Designing a minibinder against a DUF3516 domain-containing protein

The target was a DUF3516 domain-containing protein from an unclassified Arthrobacter, and the sequence used may be just one domain of it. The site was a strongly acidic patch made of helices and a short loop.

Target sequence: EWLGELIRQVDSSLLDEWTRLTTLGPDGLPGTPDVVELPEEPPSVTTNERAFRVMVRNEMFQRVKLFADEQDEALGALDAESGWTADRWAAAMDGYFGDYEDIDDGPQARGLDLLLIEKQPGTWKVRQILKDPDGNNDWGINAQIDLAASDNAGTPVVRIVGVGAP

Starting binder, 67 residues: SRTFTTKEMRRIGREALLLMQEYDPEDVFEMMKEKYGLAKHQVKRLRHTVDILIEEYERRRLLEENQ

Computed backbone of the complex, before any changes:
């Protein structure tokens, strides 16, 4: 009985997260044409680099928020395919929270200087800097965005390379 | 400090849920912190693990009621 009341009190943040997950169309592409299908490939998600940068930023910041909330199982669900299981994320949390008591997951943590993107053939190397209370900015989430896989999926395909300080 | 796997954290979470039937949840989290030597951030992780377990329990009860 009281478990139902606890679930009700906690649900609002989870509901907000679930609502966000439904913002893209079924194929992830804006403005699909109505004309008869041609043999050419449909527009790729990576073609509009400005829009794709926003999508990548959102993917990386989602991980910052989950990390700040210590949601190791949710992170594992996102990244297990690249070897970043819940246990691996939990170990990174132990390392970070051994050094720092908190992490900024608010508007200041979305600063342009905190997401570094380096384009390479077929991939974007990204480093999402974690904003610690001391301002050291030494920890980050390092990932590679697989451009071909992203076009196939209609959303950024993130492959975590490492989480830690250099 | 000591690390906890997902499996271990879920085990602690199930123990916490049983105690919450008799004790205030905040007291239970403090009891688990003391018993297992959890760091402050690991208590926060345990809170989210408990939320996951509650959701899984509710989903299972719904399936059993609909059979």

On the target, the site ran from Ala68 to Glu73, with Glu70 and Gln71 in the loop, and also took in Ala86, Asp87, Ala90, Met93, Asp94 and Phe97. The binder faced it with its N-terminal loop and its first and third helices. All structures and outcomes here came from computer prediction, and none was measured in an assay. Each candidate was made from the best design so far, the baseline, and compared with it. Mutations always refer to the binder.

1. H48N+L62G changed two residues in helix 3. His48 had hydrogen-bonded to the backbone of target Asp69 and rested against Asp69 and Gln71, while Leu62 had no lasting contact. With these mutations, predicted affinity dropped sharply. No reliable bound arrangement emerged. Glycine may have weakened the helix, but this candidate alone could not separate the two changes.

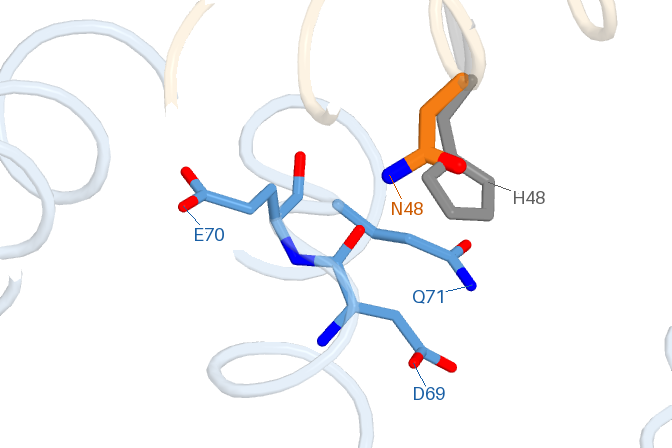
H48N overlaid on the earlier pose near target Asp69, Glu70 and Gln71, with the old side chain gray, the new one orange and target residues blue. In every panel, a dashed line is a polar contact in that particular model; the description keeps to bonds found in a majority of the models.

2. D27E+H48N paired the same replacement of His48, beside target Asp69 and Gln71, with a change at Asp27, a helix 2 residue without steady target contact. The predicted verdict was an improved binder, and it became the baseline. Asn48 hydrogen-bonded to the backbones of both Asp69 and Glu70 and still leaned on Gln71, while Glu27 stayed out of the interface. Binder Lys44 gained a salt bridge to Asp69, although Thr3 loosened from target Asp94 and Arg45 from Glu70. A compact amide plausibly suited the exposed backbone here, which cast suspicion on L62G in the previous candidate.

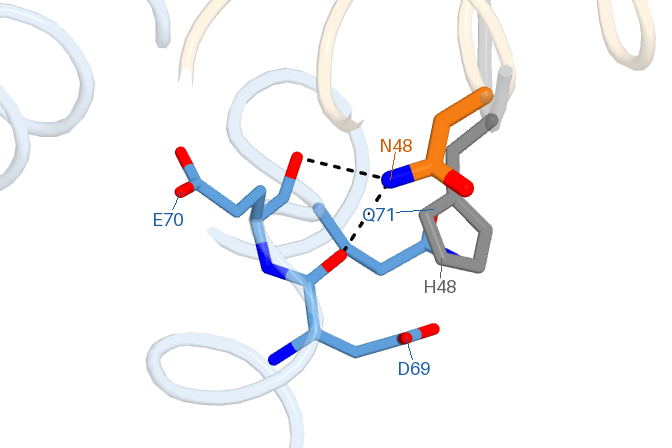
H48N beside target Asp69, Glu70 and Gln71.

3. F4Y+T6M+N48Q altered three sites. Loop residue Phe4 had only grazed target Ala90 and Asp94. Thr6, in helix 1, had sat against Glu73 and hydrogen-bonded to Asp87 through both side chain and backbone, and Asn48 had held the backbone of Asp69 and Glu70. The modelled complex was much less stable, with no dependable pose. Methionine may have been too long for its niche, or glutamine may have overshot the backbone that asparagine reached.

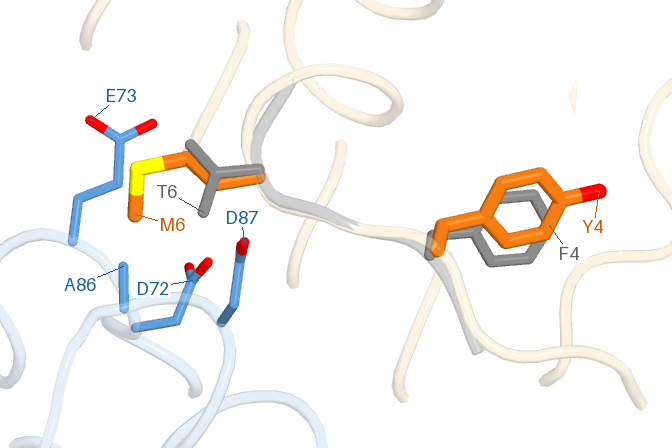
T6M and F4Y superimposed on the earlier pose, with target Asp72, Glu73, Ala86 and Asp87.

4. T6Y+K44N replaced Thr6, next to target Glu73 and Asp87, and Lys44 in helix 3. The lysine had bonded to the backbone of Ala68, lain along Asp69 and Glu70, and formed a salt bridge with Asp69. Predicted affinity sank far below the baseline. The binder could not be placed with confidence. Asparagine lacks lysine's reach and charge, and a tyrosine ring may have crowded position 6.

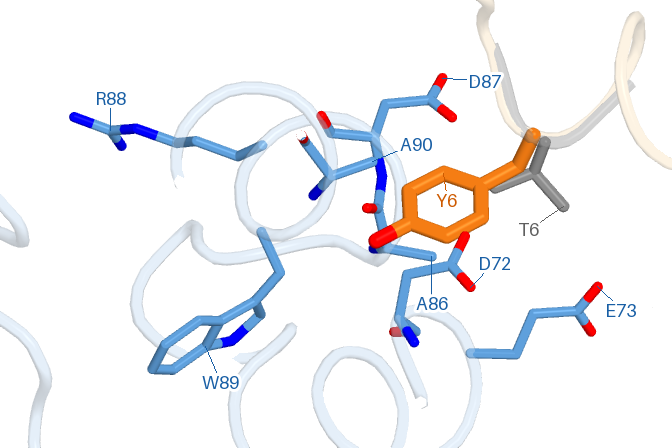
T6Y set onto the earlier pose among target Glu73, Ala86, Asp87 and Ala90.

5. R45Q+I52H changed two helix 3 residues. Arg45 had formed a salt bridge with target Asp72, and Ile52 had rested on Glu73. The affinity prediction showed a steep decline from the baseline. No convincing complex formed, perhaps because neutral glutamine could not replace the charge pair, though histidine may also have fitted poorly.

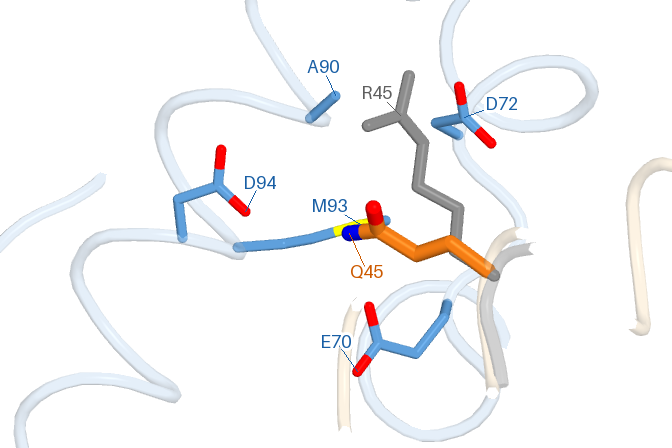
R45Q overlaid on the earlier pose near target Glu70, Asp72 and Ala90.

6. T3V+R45Q combined a change at Thr3, a loop residue that just brushed target Asp94, with the same replacement of Arg45, the partner of Asp72. This candidate was predicted to bind much worse. Again there was no trustworthy pose. Since Thr3 contributed so little contact, losing the arginine's salt bridge was the likeliest explanation for both this result and the last.

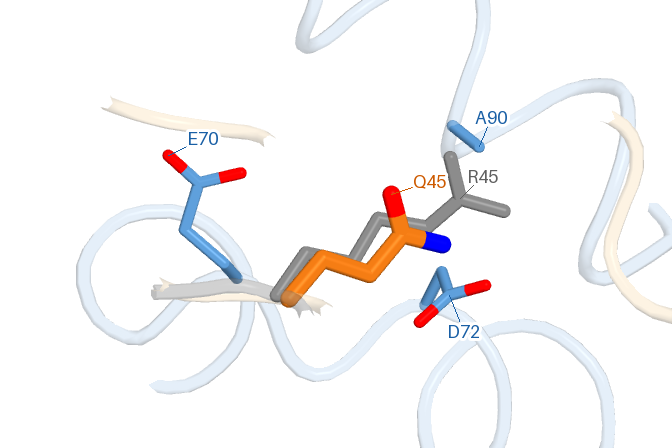
R45Q on the earlier pose, with target Glu70, Asp72 and Ala90.

7. T5L+V28A replaced loop residue Thr5, which had lain against target Asp87, and Val28 in helix 2, which had no regular contact. With this pair, predicted affinity increased, and both mutations were carried forward. Leu5 still lay against Asp87, and Ala28 made no steady contact. Leucine may have covered the aspartate's nonpolar portion better, but the contacts did not reveal which change helped.

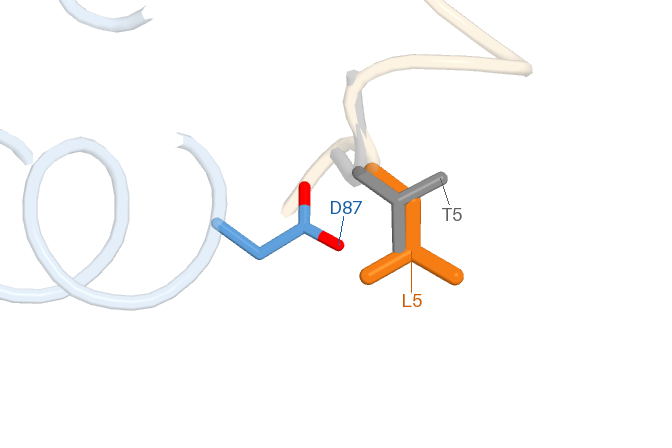
T5L next to target Asp87.

8. T6V+E22T swapped the hydroxyl of Thr6, which had bonded to target Asp87, for a methyl group. It also changed Glu22, a helix 1 residue outside the interface. The computed verdict was a badly impaired binder. Its position on the target was unresolved. The missing hydroxyl was one possible cause, and another was that threonine, a poorer helix former than glutamate, unsettled helix 1.

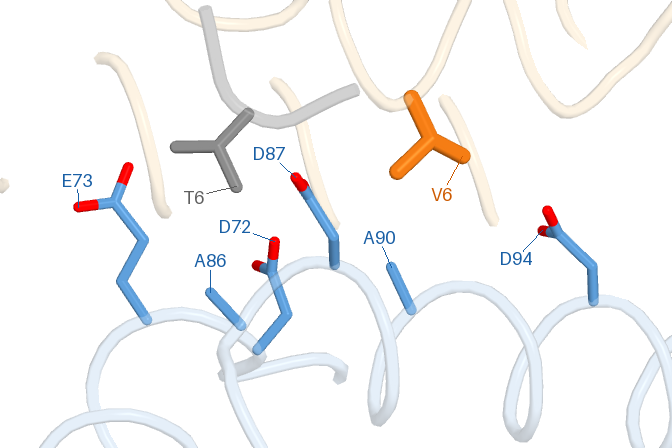
T6V superimposed on the earlier pose near target Glu73, Ala86 and Asp87.

9. T6V+R60E again replaced Thr6, beside target Glu73 and Asp87, this time with a charge reversal at Arg60, a helix 3 residue with no steady contact. The complex was predicted to be far less stable. No reliable pose was found. Valine was the shared suspect, but R60E also made the binder more negative against an acidic target.

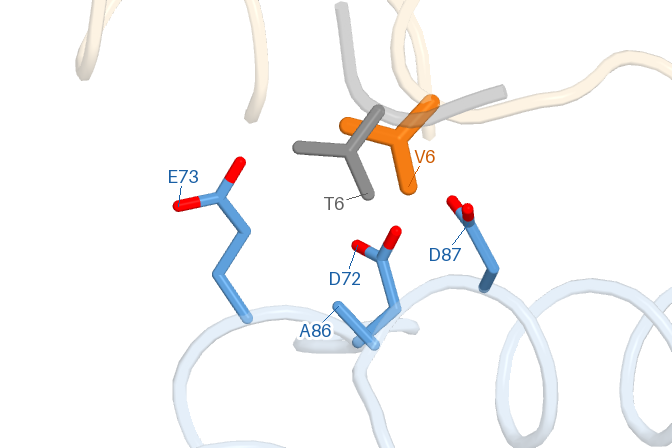
T6V with target Asp72, Glu73, Ala86 and Asp87.

10. R10A+K44W replaced Arg10 in helix 1, which had formed a salt bridge with target Glu73, and Lys44, which had engaged Ala68, Asp69 and Glu70. Expected affinity fell well below the baseline. The model offered no credible binding mode. Both mutations removed a positive charge that had been paired with a carboxylate, and tryptophan added considerable bulk, so either could have been responsible.

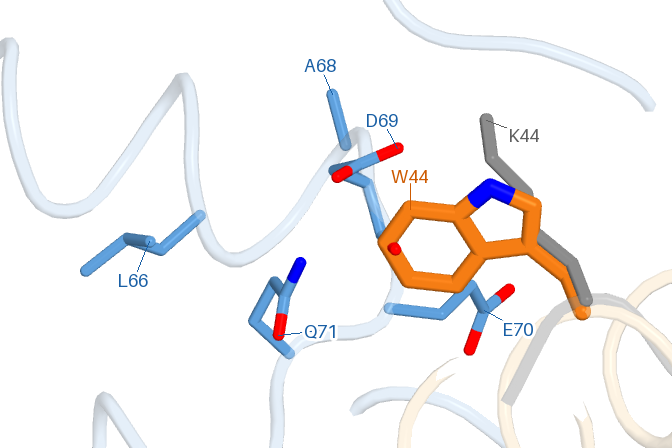
K44W overlaid on the earlier pose beside target Ala68, Asp69 and Glu70.

11. T6V+K7E+E55A changed Thr6, the neighbor of target Glu73 and Asp87, along with Lys7 in helix 1 and Glu55 in helix 3, neither of which had a steady contact. The affinity prediction was an improvement, and this became the new baseline. Val6 kept the backbone hydrogen bond to Asp87 and nestled against Glu73, Ala86 and Asp87, while Glu7 and Ala55 stayed clear. The hydroxyl was therefore dispensable in this setting, and valine's similar shape plausibly suited the spot beside Ala86. The contacts did not explain why T6V fared so differently in candidates 8 and 9, but the accompanying mutations apparently mattered.

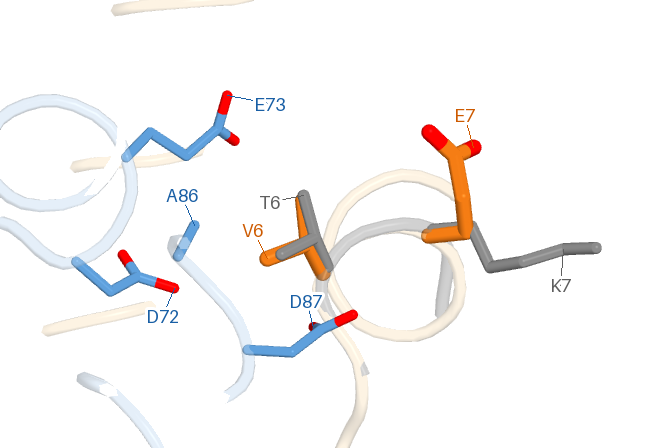
T6V and K7E near target Asp72, Glu73, Ala86 and Asp87.

12. L5F+H41A replaced Leu5, against target Asp87, and His41 in helix 3. The histidine had pressed against Glu70, Asp94 and Phe97 and hydrogen-bonded to Asp94. The candidate probably bound far worse. It had no well-defined pose. Alanine could supply neither the ring's packing nor its hydrogen bond, making H41A the stronger suspect, although L5F was not tested alone.

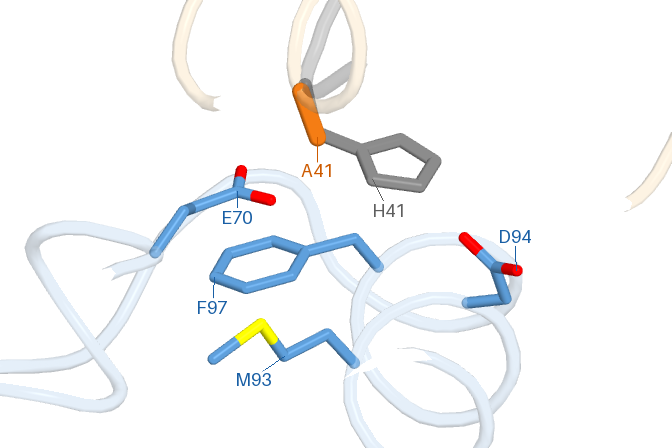
H41A set onto the earlier pose, facing target Glu70, Met93, Asp94 and Phe97.

13. L5I+R45K+I52R changed Leu5 at target Asp87, Ile52 at Glu73, and Arg45, which in this baseline touched Glu70 as well as pairing with Asp72. With all three mutations, predicted affinity decreased greatly. No placement was convincing, even with the extra positive charge. Lysine may have failed to reproduce arginine's reach and flat bonding group, or the other swaps may have disturbed the packing.

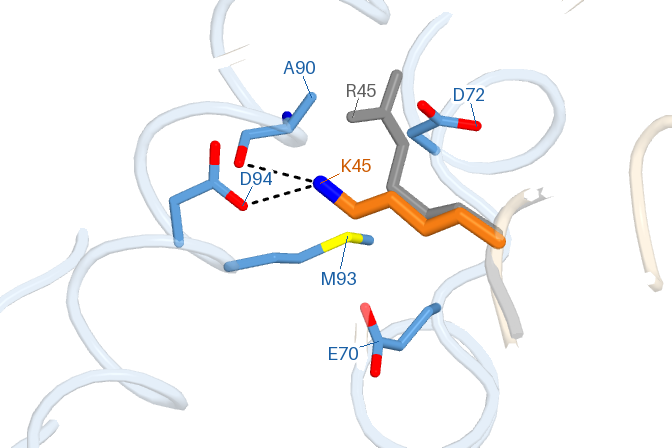
R45K with target Glu70, Asp72, Ala90, Met93 and Asp94.

14. K44R+N48R+I52A altered a stripe along helix 3, where Lys44 had gripped target Ala68 to Glu70, Asn48 had bonded to the backbone of Asp69 and Glu70, and Ile52 had rested on Glu73. The predicted verdict was a severely impaired binder. The complex could not be modelled reliably. Arginines might seem natural against acids, but they were probably too large for these close backbone contacts, and alanine offered less packing surface.

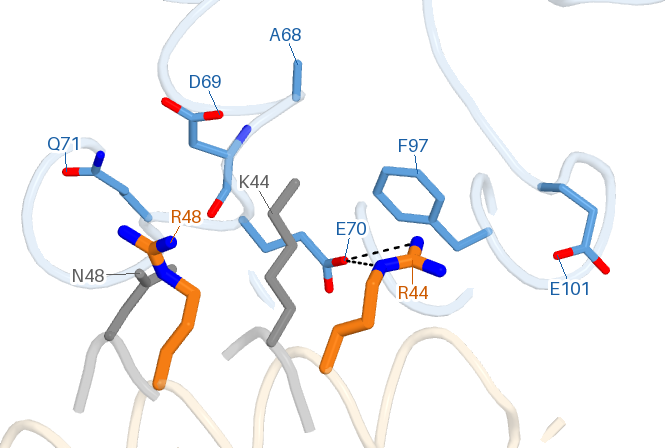
N48R and K44R beside target Ala68, Asp69, Glu70 and Gln71.

15. R10K+K44R+R45P replaced the binder's salt-bridging residues: Arg10 at target Glu73, Lys44 at Asp69 and Arg45 at Asp72. The computed complex was much less stable, and no clear pose remained. Proline was the most obvious hazard, since it removed a charge and tends to break helices, but the two conservative swaps could also have contributed.

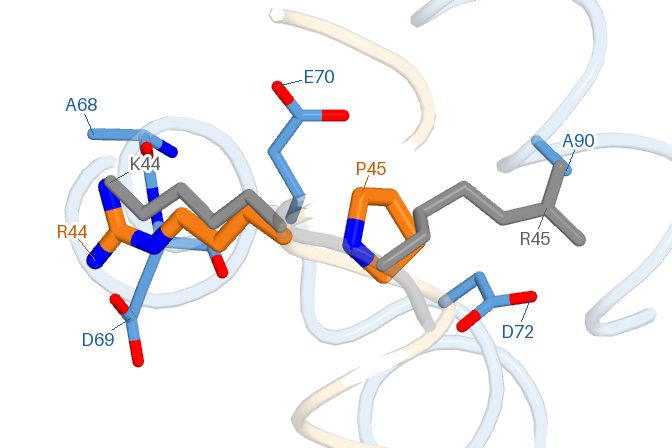
R45P and K44R overlaid on the earlier pose near target Asp69, Glu70 and Asp72.

16. V6G+K44R changed Val6, which had sat among target Glu73, Ala86 and Asp87, and Lys44, which had bonded to Ala68 and Asp69. Affinity probably dropped far beneath the baseline. The binder found no dependable position. Glycine would have removed the side-chain packing and loosened the start of helix 1, and arginine may not have fitted the lysine's place.

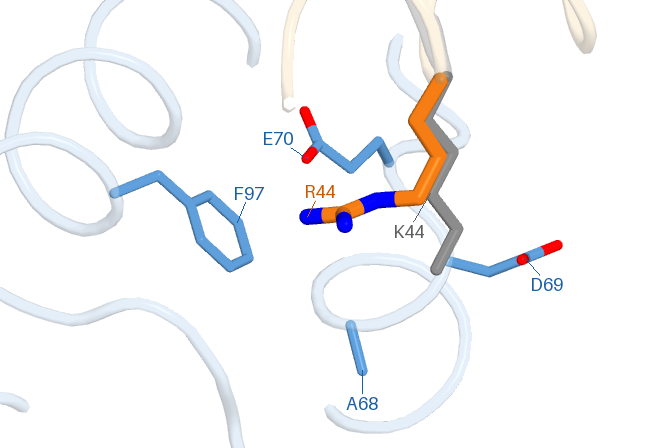
K44R superimposed on the earlier pose, with target Ala68, Asp69, Glu70 and Phe97.

17. L5Q+R45Y replaced Leu5, against target Asp87, and Arg45, which had touched Glu70 and paired with Asp72. The affinity prediction was a large decline. No bound geometry could be trusted. Tyrosine could not form the salt bridge, in line with the other losses at position 45, though the glutamine's role remained unknown.

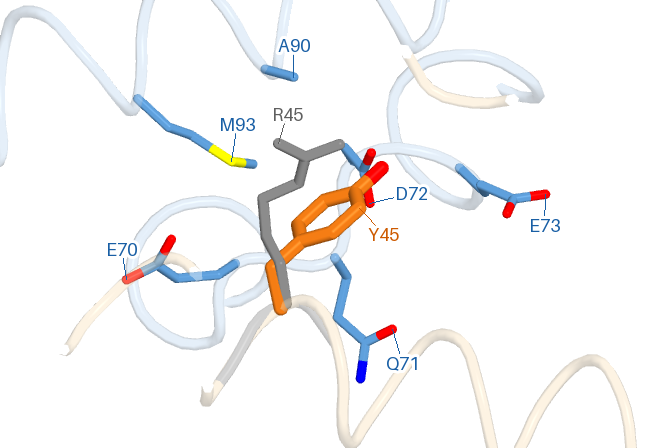
R45Y on the earlier pose among target Glu70, Gln71, Asp72 and Glu73.

18. Q42N+K44R shortened Gln42 in helix 3, which had hydrogen-bonded to target Asp94, and replaced Lys44, the partner of Ala68 and Asp69. This candidate was predicted to bind much worse. The binder shifted on the target, and Asn42 only skimmed Glu70 and Asp94. Arg44 still lay along Asp69 and Glu70 but lacked both the salt bridge and the bond to the Ala68 backbone. A new hydrogen bond from binder Thr3 to Asp94 did not compensate. Side-chain length and shape seemed to matter even when the chemistry was preserved.

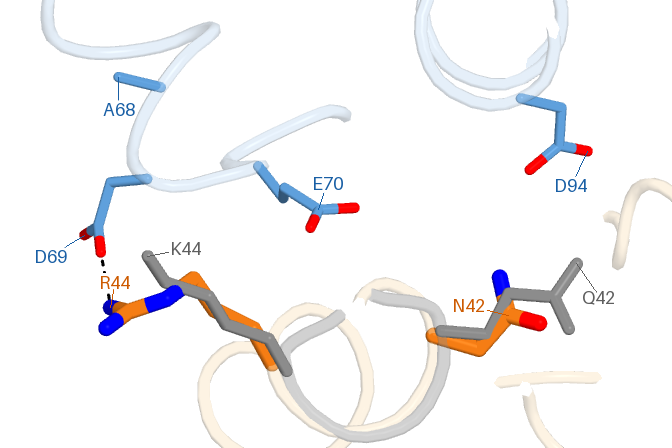
K44R and Q42N near target Ala68, Asp69, Glu70 and Asp94.

The best design overall was candidate 11, carrying T5L+T6V+K7E+D27E+V28A+H48N+E55A. It was predicted to bind far better than the starting binder, with a confidently modelled interface.

Final sequence: SRTFLVEEMRRIGREALLLMQEYDPEEAFEMMKEKYGLAKHQVKRLRNTVDILIAEYERRRLLEENQ

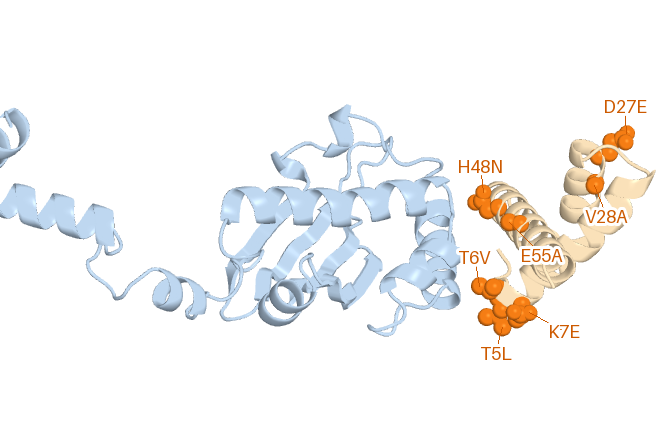
The whole final complex, with the target pale blue, the binder pale orange and side chains that differ from the start as orange spheres.

For this target, the predictions favored precisely placed positive charges: binder Arg10 against target Glu73, Lys44 against Asp69 and the Ala68 backbone, and Arg45 against Asp72. They also favored polar side chains of the right length, with Asn48 on the backbone of Asp69 and Glu70, Gln42 reaching Asp94, and the His41 ring bonding to Asp94 while touching Glu70 and Phe97. Aliphatic residues completed the interface, with Leu5 on Asp87, Ile52 on Glu73, and a compact, branched Val6 beside Ala86, although the valine's benefit depended on its context.

The predictions disfavored removing those charges, exchanging lysine and arginine at the salt bridges, lengthening residue 48, putting a bulky residue at position 6, and introducing glycine or proline into the helices. Extra positive charge alone was no remedy. Because every candidate combined mutations, these preferences were inferred from patterns and were not isolated effects.